Reading a Helical Surface: Binder Design Against YheA

A single glutamate stands out on the target site of UPF0342 protein YheA. Around it the surface is mostly greasy, built from phenylalanine, leucine, valine and methionine, with a generous scattering of glutamines. A binder here must cover the greasy patches and still satisfy the polar groups between them. The structures are computed, and every change in binding described below is likewise a prediction, not a measurement.

Target sequence: MAVNFYDVAYDLENALRGSEEFTRLKNLYDEVNADESAKRMFENFRDVQLRLQQKQMAGEEITQEEVTQAQKTVALVQQHEKISQLMEAEQRMSMLIGELNKIIMKPLEELYGSVEG

Starting binder sequence: SNHYFSFIERYLILKVILLRTELKKMGDPKAVAEQSRKFDEAVKKGPFAYPALQSAKERLEKIIAKRRAAQ

Predicted structure:
Amino acid sequence: MAVNFYDVAYDLENALRGSEEFTRLKNLYDEVNADESAKRMFENFRDVQLRLQQKQMAGEEITQEEVTQAQKTVALVQQHEKISQLMEAEQRMSMLIGELNKIIMKPLEELYGSVEG
Amino acid sequence: SNHYFSFIERYLILKVILLRTELKKMGDPKAVAEQSRKFDEAVKKGPFAYPALQSAKERLEKIIAKRRAAQ
């Protein structure tokens, strides 16, 4: 008897949707997007991150002024209660997904062994 | 809806960029080149790459701390 892989996958989706990790993440995400000040702070943070990443990919130097601006932006995000809580919830969700991936990959890891030592 | 990193992933990417810049100022081009390659690989994994990004950040922090302690 073959297991219907998609039925099992949908059961996992439902469990994830009902988890404490997802519920907290969704609530914090909604709170940040409903707070105009927090939303603008995140958008500025995202723009700084994207700009500096693009410069490094293009081989351009990051100036001291850009470093100072980025350090200030990081500090503001880190000090912001709602945004920092959202990032903590994202971290917990990522760890949960990572644990689920370890379980899924276990048969292959047992067959071939771990690639990284 | 765009494909883009979560908030924590963007935070880690920016932190690593800043740490790489600091390490360049300390004059260790081999360490910078090695960590840049590892970081680029972590970024390519995309969303939910938090463990790889966190590891990249921690490695850079350790290298910088060792260099400062040797001064």

The glutamate is E90 of the target. In the starting design, a three-helix minibinder of 71 residues, the backbones of binder residues F7 and I8 both hydrogen-bond to it. From there the binder's helix 1 runs across the site: L14 sits among F45, V48, Q49, A70 and V74, I17 lies on L52, Q53 and Q56, and L18 covers V67, A70 and Q71. Helix 3 adds Y50, which meets Q91 and S94. This design is the first template; each trial is compared with the template of the moment.

Trial 1. The swaps are K15M in helix 1 and Y50H in helix 3. K15M/Y50H is predicted to impair binding. In the template, K15 rests on target V74, while Y50 hydrogen-bonds to Q91 and packs against Q91 and S94. The variant gives no reliable placement, so its new contacts cannot be read. Histidine is smaller than tyrosine and lacks its hydroxyl, which may cost the Q91 contact, but the two swaps are not separated. The template stays.

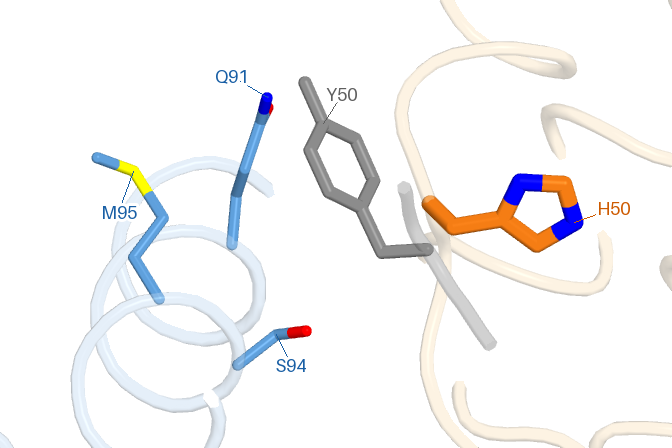
Close-up of Y50H, with the old side chain in gray, the new one in orange and target residues Q91, S94 and M95 in blue. Each close-up shows one of several predicted models, with close polar atoms joined by dashes; only those that persist from model to model count as bonds in the text.

Trial 2. The swaps are F7M at the start of helix 1 and S55K in helix 3. In the computed model, F7M/S55K renders the binder no more or less sticky toward the target. F7 packs on F42, L86, M87 and E90; M7 keeps F42 and M87, drops the packing on L86 and E90, and reaches F45, V77 and I83. The backbone hydrogen bond to E90 survives. Residue 55 has no steady target contact either way. Presumably one greasy side chain substitutes for another. The template stays.

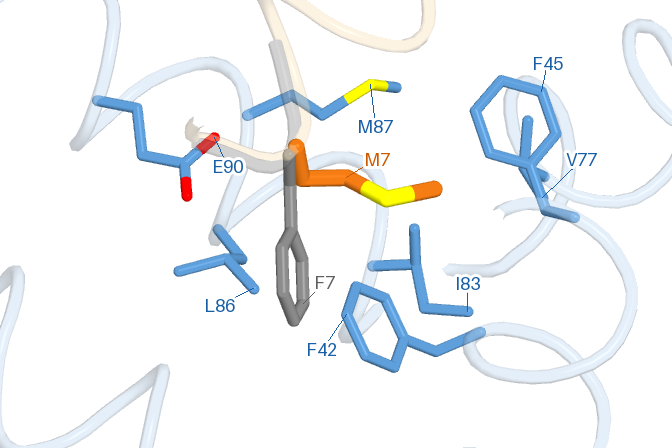
Close-up of F7M beside target residues F42, F45, V77, I83, L86, M87 and E90.

Trial 3. The swaps are S6T, in the loop before helix 1, and I17K, within that helix. Bottom line on S6T/I17K: much poorer predicted binding. S6 packs on E90, and I17 on L52, Q53 and Q56. With both changed, the model no longer settles on a trustworthy pose. A plausible reason is that lysine puts a charge where isoleucine covered greasy L52, though the pair leaves the blame unassigned. The template stays.

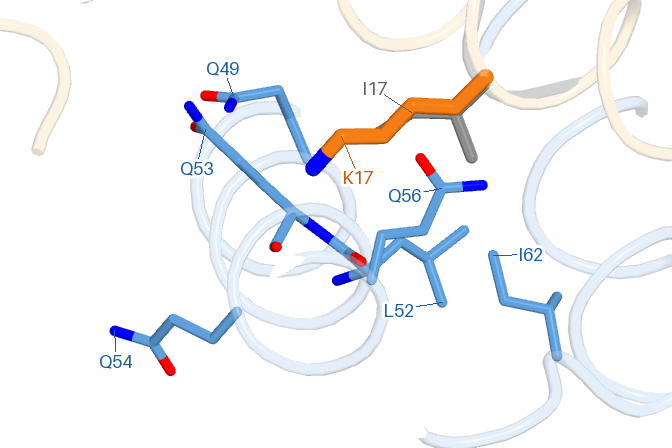
Close-up of I17K, laid onto the earlier design's pose, near target residues Q49, L52, Q53, Q54, Q56 and I62.

Trial 4. The swaps are Y11F and I13M, both in helix 1. Computed for Y11F/I13M: essentially unaltered binding to the target. Y11 packs on V74, Q78 and M87 and hydrogen-bonds to Q78. F11 loses that bond but keeps the packing and adds F45 and V77. M13 rests on Q49, just as I13 did. The extra greasy contact may offset the lost hydrogen bond. The template stays.

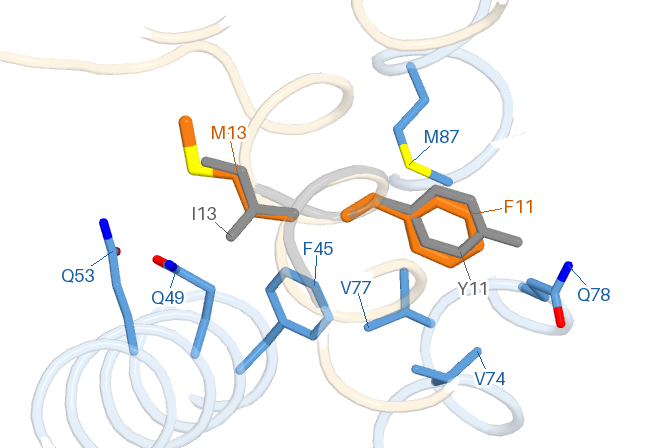
Close-up of Y11F and I13M with target residues F45, Q49, Q53, V74, V77, Q78 and M87.

Trial 5. The swaps are S6N, F7M, D40K in helix 2 and F48K in the loop after it. Under the S6N/F7M/D40K/F48K variant, interaction with the target is predicted to be favoured. N6 packs on E90 as S6 did, and M7 makes the same contacts as in trial 2. K40 now lies against M57, where D40 touched nothing steadily. F48 grazed M93, S94 and I97; K48 only grazes N101. Lysine's longer chain may explain the reach to M57. F7M made no clear difference alongside S55K, but the four swaps are not separated here, so none earns the credit. This variant becomes the template.

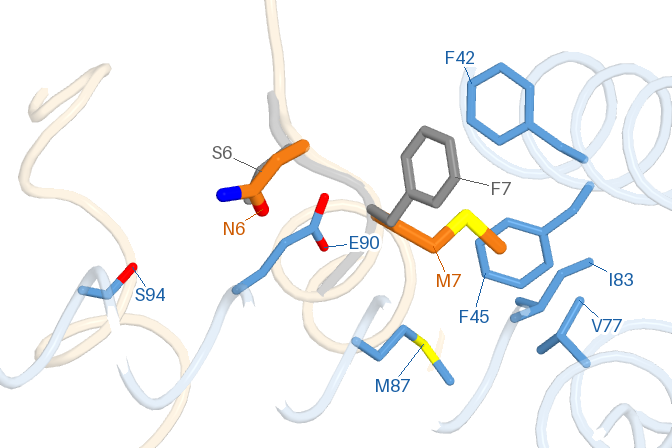
Close-up of F7M and S6N with target residues F42, F45, V77, I83, M87, E90 and S94.

Trial 6. The swaps are M7V and L14N in helix 1, and F39L and K40L in helix 2. M7V/L14N/F39L/K40L in the binder, when compared with the template, produces much looser predicted binding. M7 covers F42, F45, V77, I83 and M87; L14 sits against F45, Q49, L52, A70 and V74; K40 packs on M57, and F39 only grazes Q56. No dependable pose emerges for the variant. Polar asparagine among greasy neighbours is one likely problem, but four swaps came together. The template stays.

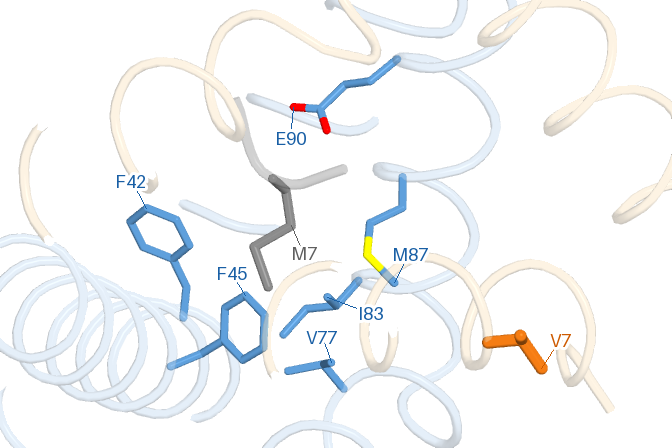
Close-up of M7V, laid onto the earlier design's pose, near target residues F42, F45, V77, I83, M87 and E90.

Trial 7. The swaps are N6T in the loop and A52P in helix 3. N6T/A52P is predicted to impair binding severely. N6 packs on E90, while A52 has no steady contact with the target. The variant's placement is too uncertain to read. Proline disrupts helices, so A52P may damage the binder's own fold, though this trial alone cannot rule out N6T. The template stays.

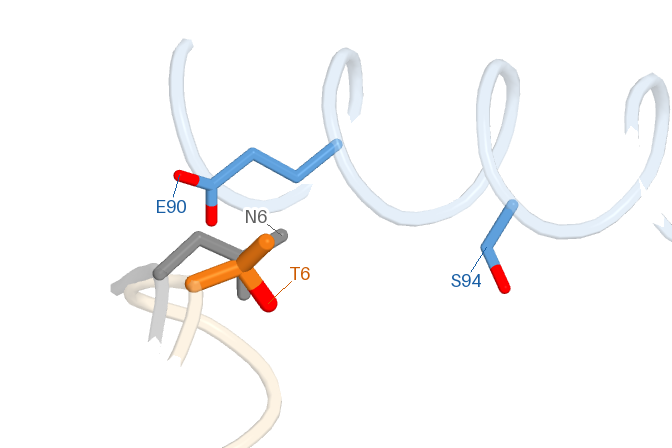
Close-up of N6T with target residues E90 and S94.

Trial 8. The single swap is N6T. In the computed model, N6T renders the binder no more or less sticky toward the target. T6 still packs on E90. Elsewhere L14 loses A70, I17 loses Q53 and R20 loses its packing on Q56, without a clear penalty. Both residues are small and uncharged, which may be why they interchange. Because N6T is tolerated alone, the collapse in trial 7 needs A52P, by itself or in combination. The template stays.

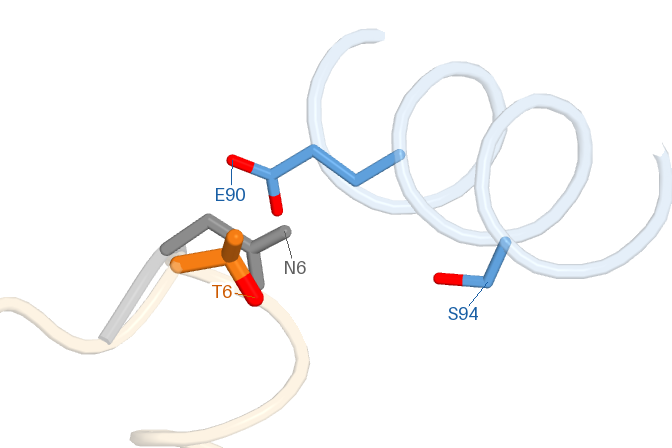
Close-up of N6T as a lone swap, with target residues E90 and S94.

Trial 9. The single swap is I17Y. Bottom line on I17Y: poorer predicted binding. I17 packs on L52, Q53 and Q56. Y17 keeps L52 and Q56, gives up Q53 and reaches I62, while Y11 loses its contact with F45. Tyrosine's bulk probably suits this spot less well than isoleucine's compact side chain. The template stays.

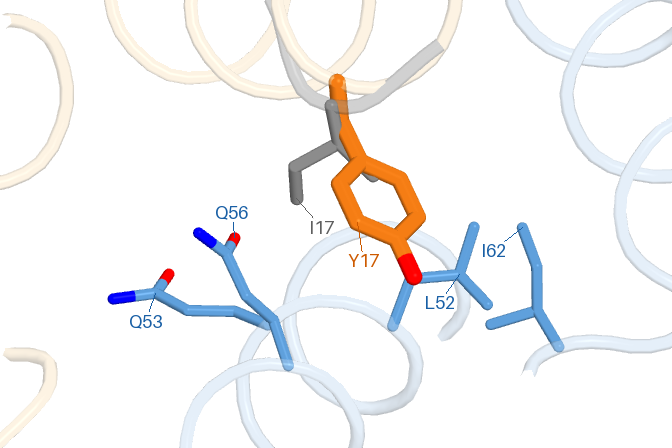
Close-up of I17Y with target residues L52, Q53, Q56 and I62.

Trial 10. The single swap is R10K, in helix 1. Computed for R10K: much weaker binding to the target. R10 packs on F45, R46 and Q49 and hydrogen-bonds to Q49. K10 keeps all the packing but loses the hydrogen bond, and N6 lets go of E90. Positive charge alone seems not to be enough here; arginine's larger polar group may matter. Even so, the contact changes look small beside the predicted loss. The template stays.

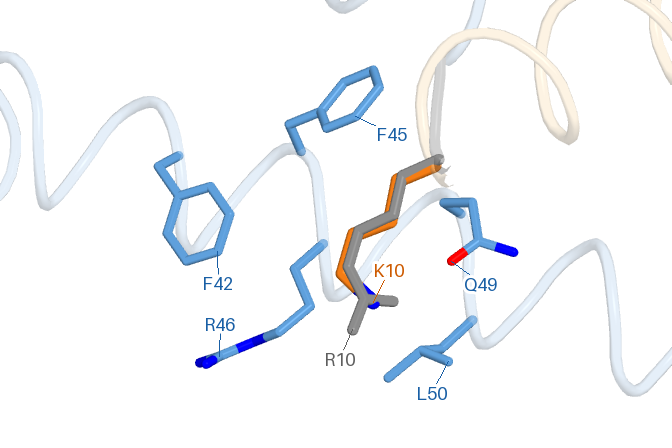
Close-up of R10K with target residues F42, F45, R46, Q49 and L50.

Trial 11. The single swap is I17L. Under the I17L variant, interaction with the target is predicted to be unaffected. L17 holds L52 and Q56 but drops Q53, and R20 loses its hydrogen bond to Q56. Leucine matches isoleucine in size and greasiness, which probably explains the tolerance. The template stays.

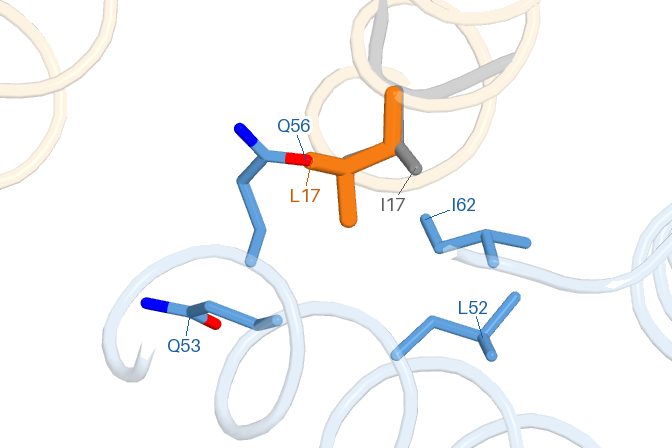
Close-up of I17L with target residues L52, Q53, Q56 and I62.

Trial 12. The swaps are N6G, L18P in helix 1, F39A in helix 2 and K48E in the loop. N6G/L18P/F39A/K48E in the binder, when compared with the template, produces far looser predicted binding. N6 packs on E90 and L18 on V67, A70 and Q71; F39 and K48 only graze the target. The variant yields no pose worth trusting. A proline within helix 1 is a likely culprit, since it disrupts helices, but the four swaps are not separated. The template stays.

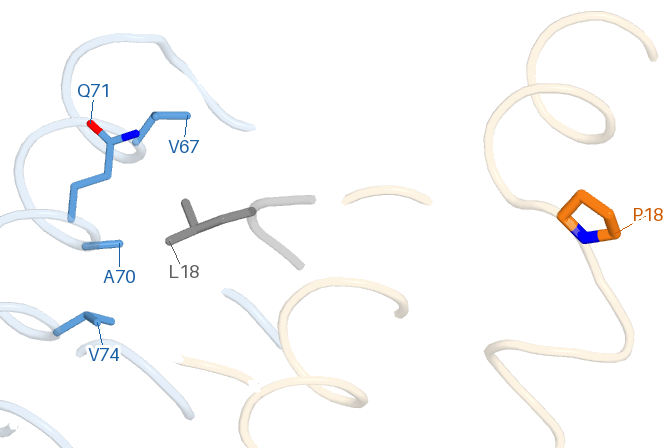
Close-up of L18P, laid onto the earlier design's pose, near target residues V67, A70, Q71 and V74.

Trial 13. The swaps are K44E in helix 2 and R59E in helix 3. K44E/R59E is predicted to improve binding. Neither position has a steady target contact before or after, and no other contact shifts. Both swaps reverse a charge from positive to negative, but the contacts do not explain the predicted gain, nor can it be divided between the two. This variant becomes the template.

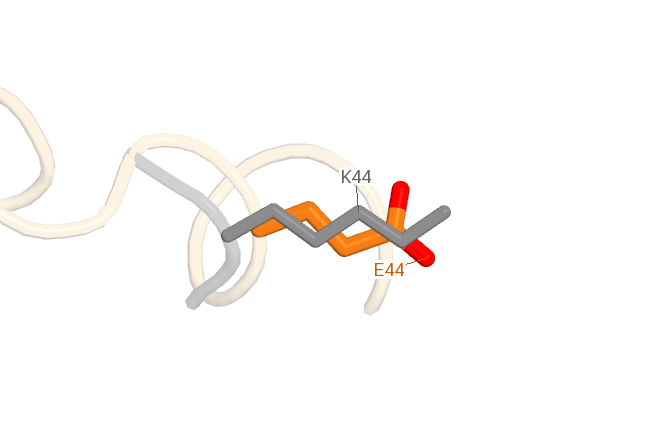
Close-up of K44E, where no target residue is close enough to be drawn.

Trial 14. The single swap is L14N. In the computed model, L14N renders the binder far less sticky toward the target. L14 packs on F45, Q49, L52, A70 and V74, and the variant settles into no dependable placement to set beside it. Asparagine is polar, a poor match for the mostly greasy surroundings, and that is the probable reason. The template stays.

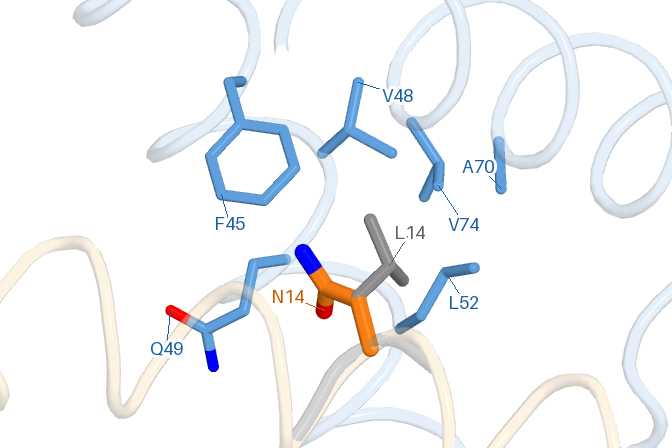
Close-up of L14N, laid onto the earlier design's pose, near target residues F45, V48, Q49, L52, A70 and V74.

Trial 15. The single swap is L14F. Bottom line on L14F: much poorer predicted binding. The leucine contacts are those of trial 14, and again the variant's pose is too doubtful to read. Phenylalanine is greasy too, so size is the likelier obstacle: the space that holds leucine may not admit an aromatic ring. The template stays.

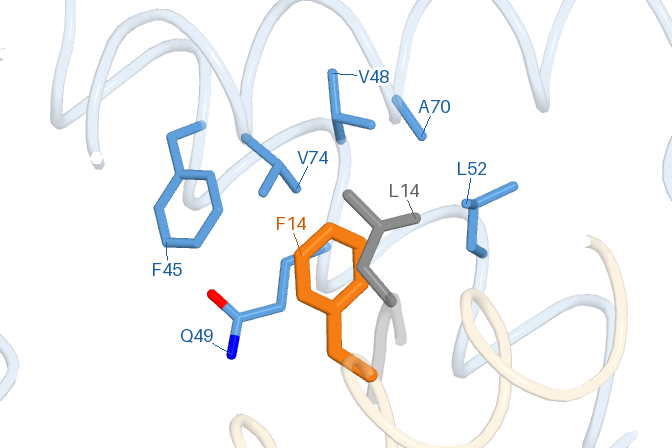
Close-up of L14F with target residues F45, V48, Q49, L52, A70 and V74.

Trial 16. The single swap is R20I, in helix 1. Computed for R20I: much tighter binding to the target. R20 hydrogen-bonds to Q56 and packs on it; I20 only grazes it. Helix 2 now contributes more: S36 hydrogen-bonds to Q56, while F39 and V43 pack on M57. Y11 loses F45. Replacing a charged side chain with a greasy one may let helix 2 settle closer. This variant becomes the template.

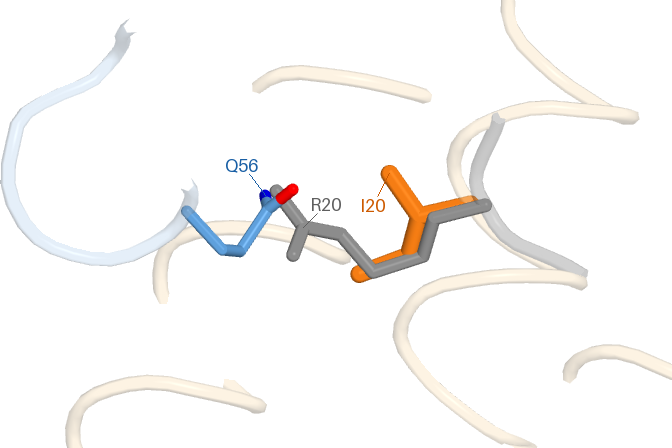
Close-up of R20I with target residue Q56.

Trial 17. The swaps are Y4W and F5W in the leading loop, and L14I and T21R in helix 1. Under the Y4W/F5W/L14I/T21R variant, interaction with the target is predicted to be disfavoured. W5 gains packing and a hydrogen bond with Q53, and R21 hydrogen-bonds to Q64 and to the backbone of I62. I14 keeps L14's contacts with F45, Q49, L52 and V74. Yet M7 loses V77 and M87 while gaining E90, and I13 loses Q53. The new polar contacts may not repay the lost greasy ones; which swap is responsible stays open. The template stays.

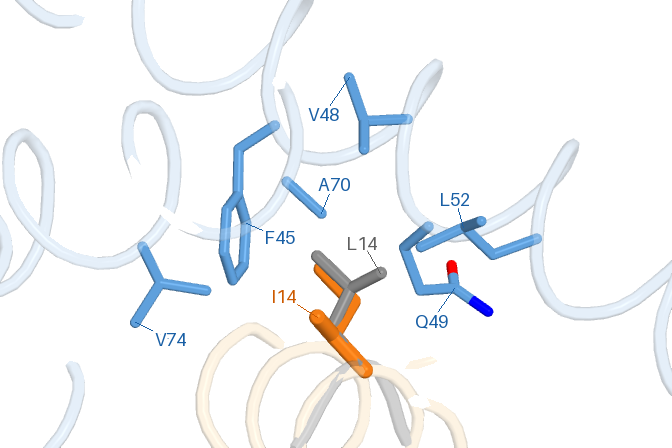
Close-up of L14I with target residues F45, V48, Q49, L52, A70 and V74.

Trial 18. The swaps are M7F in helix 1 and Q54E in helix 3. M7F/Q54E in the binder, when compared with the template, produces equivalent predicted binding. F7 keeps F42 and M87, trades F45 and V77 for I83 and L86, and retains the backbone hydrogen bond to E90. R10 gains F42, and E54 only grazes Q91. As in trial 2, the two greasy side chains appear interchangeable. The template stays.

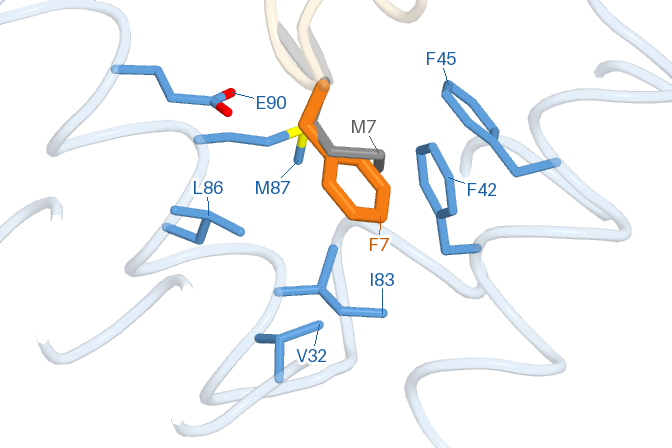
Close-up of M7F with target residues V32, F42, F45, I83, L86, M87 and E90.

The best design overall is therefore the template set in trial 16. It carries S6N, F7M, R20I, D40K, K44E, F48K and R59E, and its binding is predicted to be far better than that of the starting design.

Final binder sequence: SNHYFNMIERYLILKVILLITELKKMGDPKAVAEQSRKFKEAVEKGPKAYPALQSAKEELEKIIAKRRAAQ

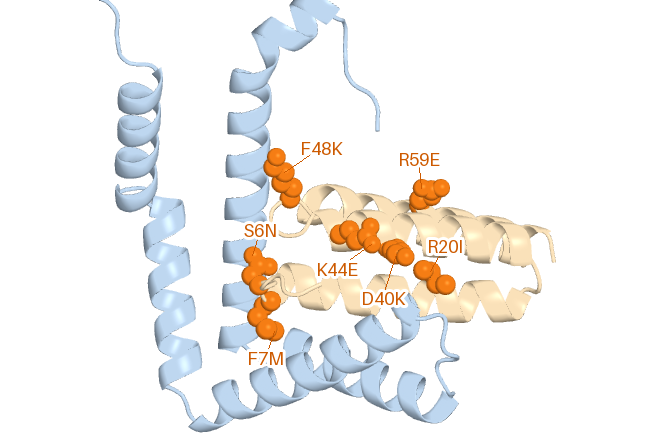
The whole final complex, with the target in pale blue, the binder in pale orange and the side chains that differ from the start as orange spheres.

What does this target want from a binder? The predictions favor a greasy helix 1 with a few well-placed polar contacts. Position 14 carries the most: among F45, Q49, L52 and V74 it favors leucine, with asparagine and phenylalanine both costly alone and isoleucine unresolved. Position 17, over L52 and Q56, accepts isoleucine or leucine; tyrosine is predicted to be worse, and lysine failed in company with another swap. Position 7 takes methionine or phenylalanine over F42 and M87, while its backbone holds E90. Position 6, also at E90, takes asparagine or threonine.

Position 10 favors arginine, which packs on F45 and R46 and hydrogen-bonds to Q49; lysine is predicted to be a poor substitute. At position 11 the hydrogen bond to Q78 looks dispensable, provided an aromatic ring remains. Position 20 favors isoleucine over arginine, with helix 2 then meeting Q56 and M57 through S36, F39 and V43. Y50, facing Q91 and S94, is best left alone, though its loss was tested only alongside K15M.

Avoid polar or oversized side chains at position 14, and be wary of proline inside the helices, since both variants carrying one collapsed in the predictions. Charges far from the target deserve attention too: K44E/R59E helped in the predictions for reasons the contacts do not show. Finally, more contacts do not guarantee a better predicted design, as trial 17 suggests.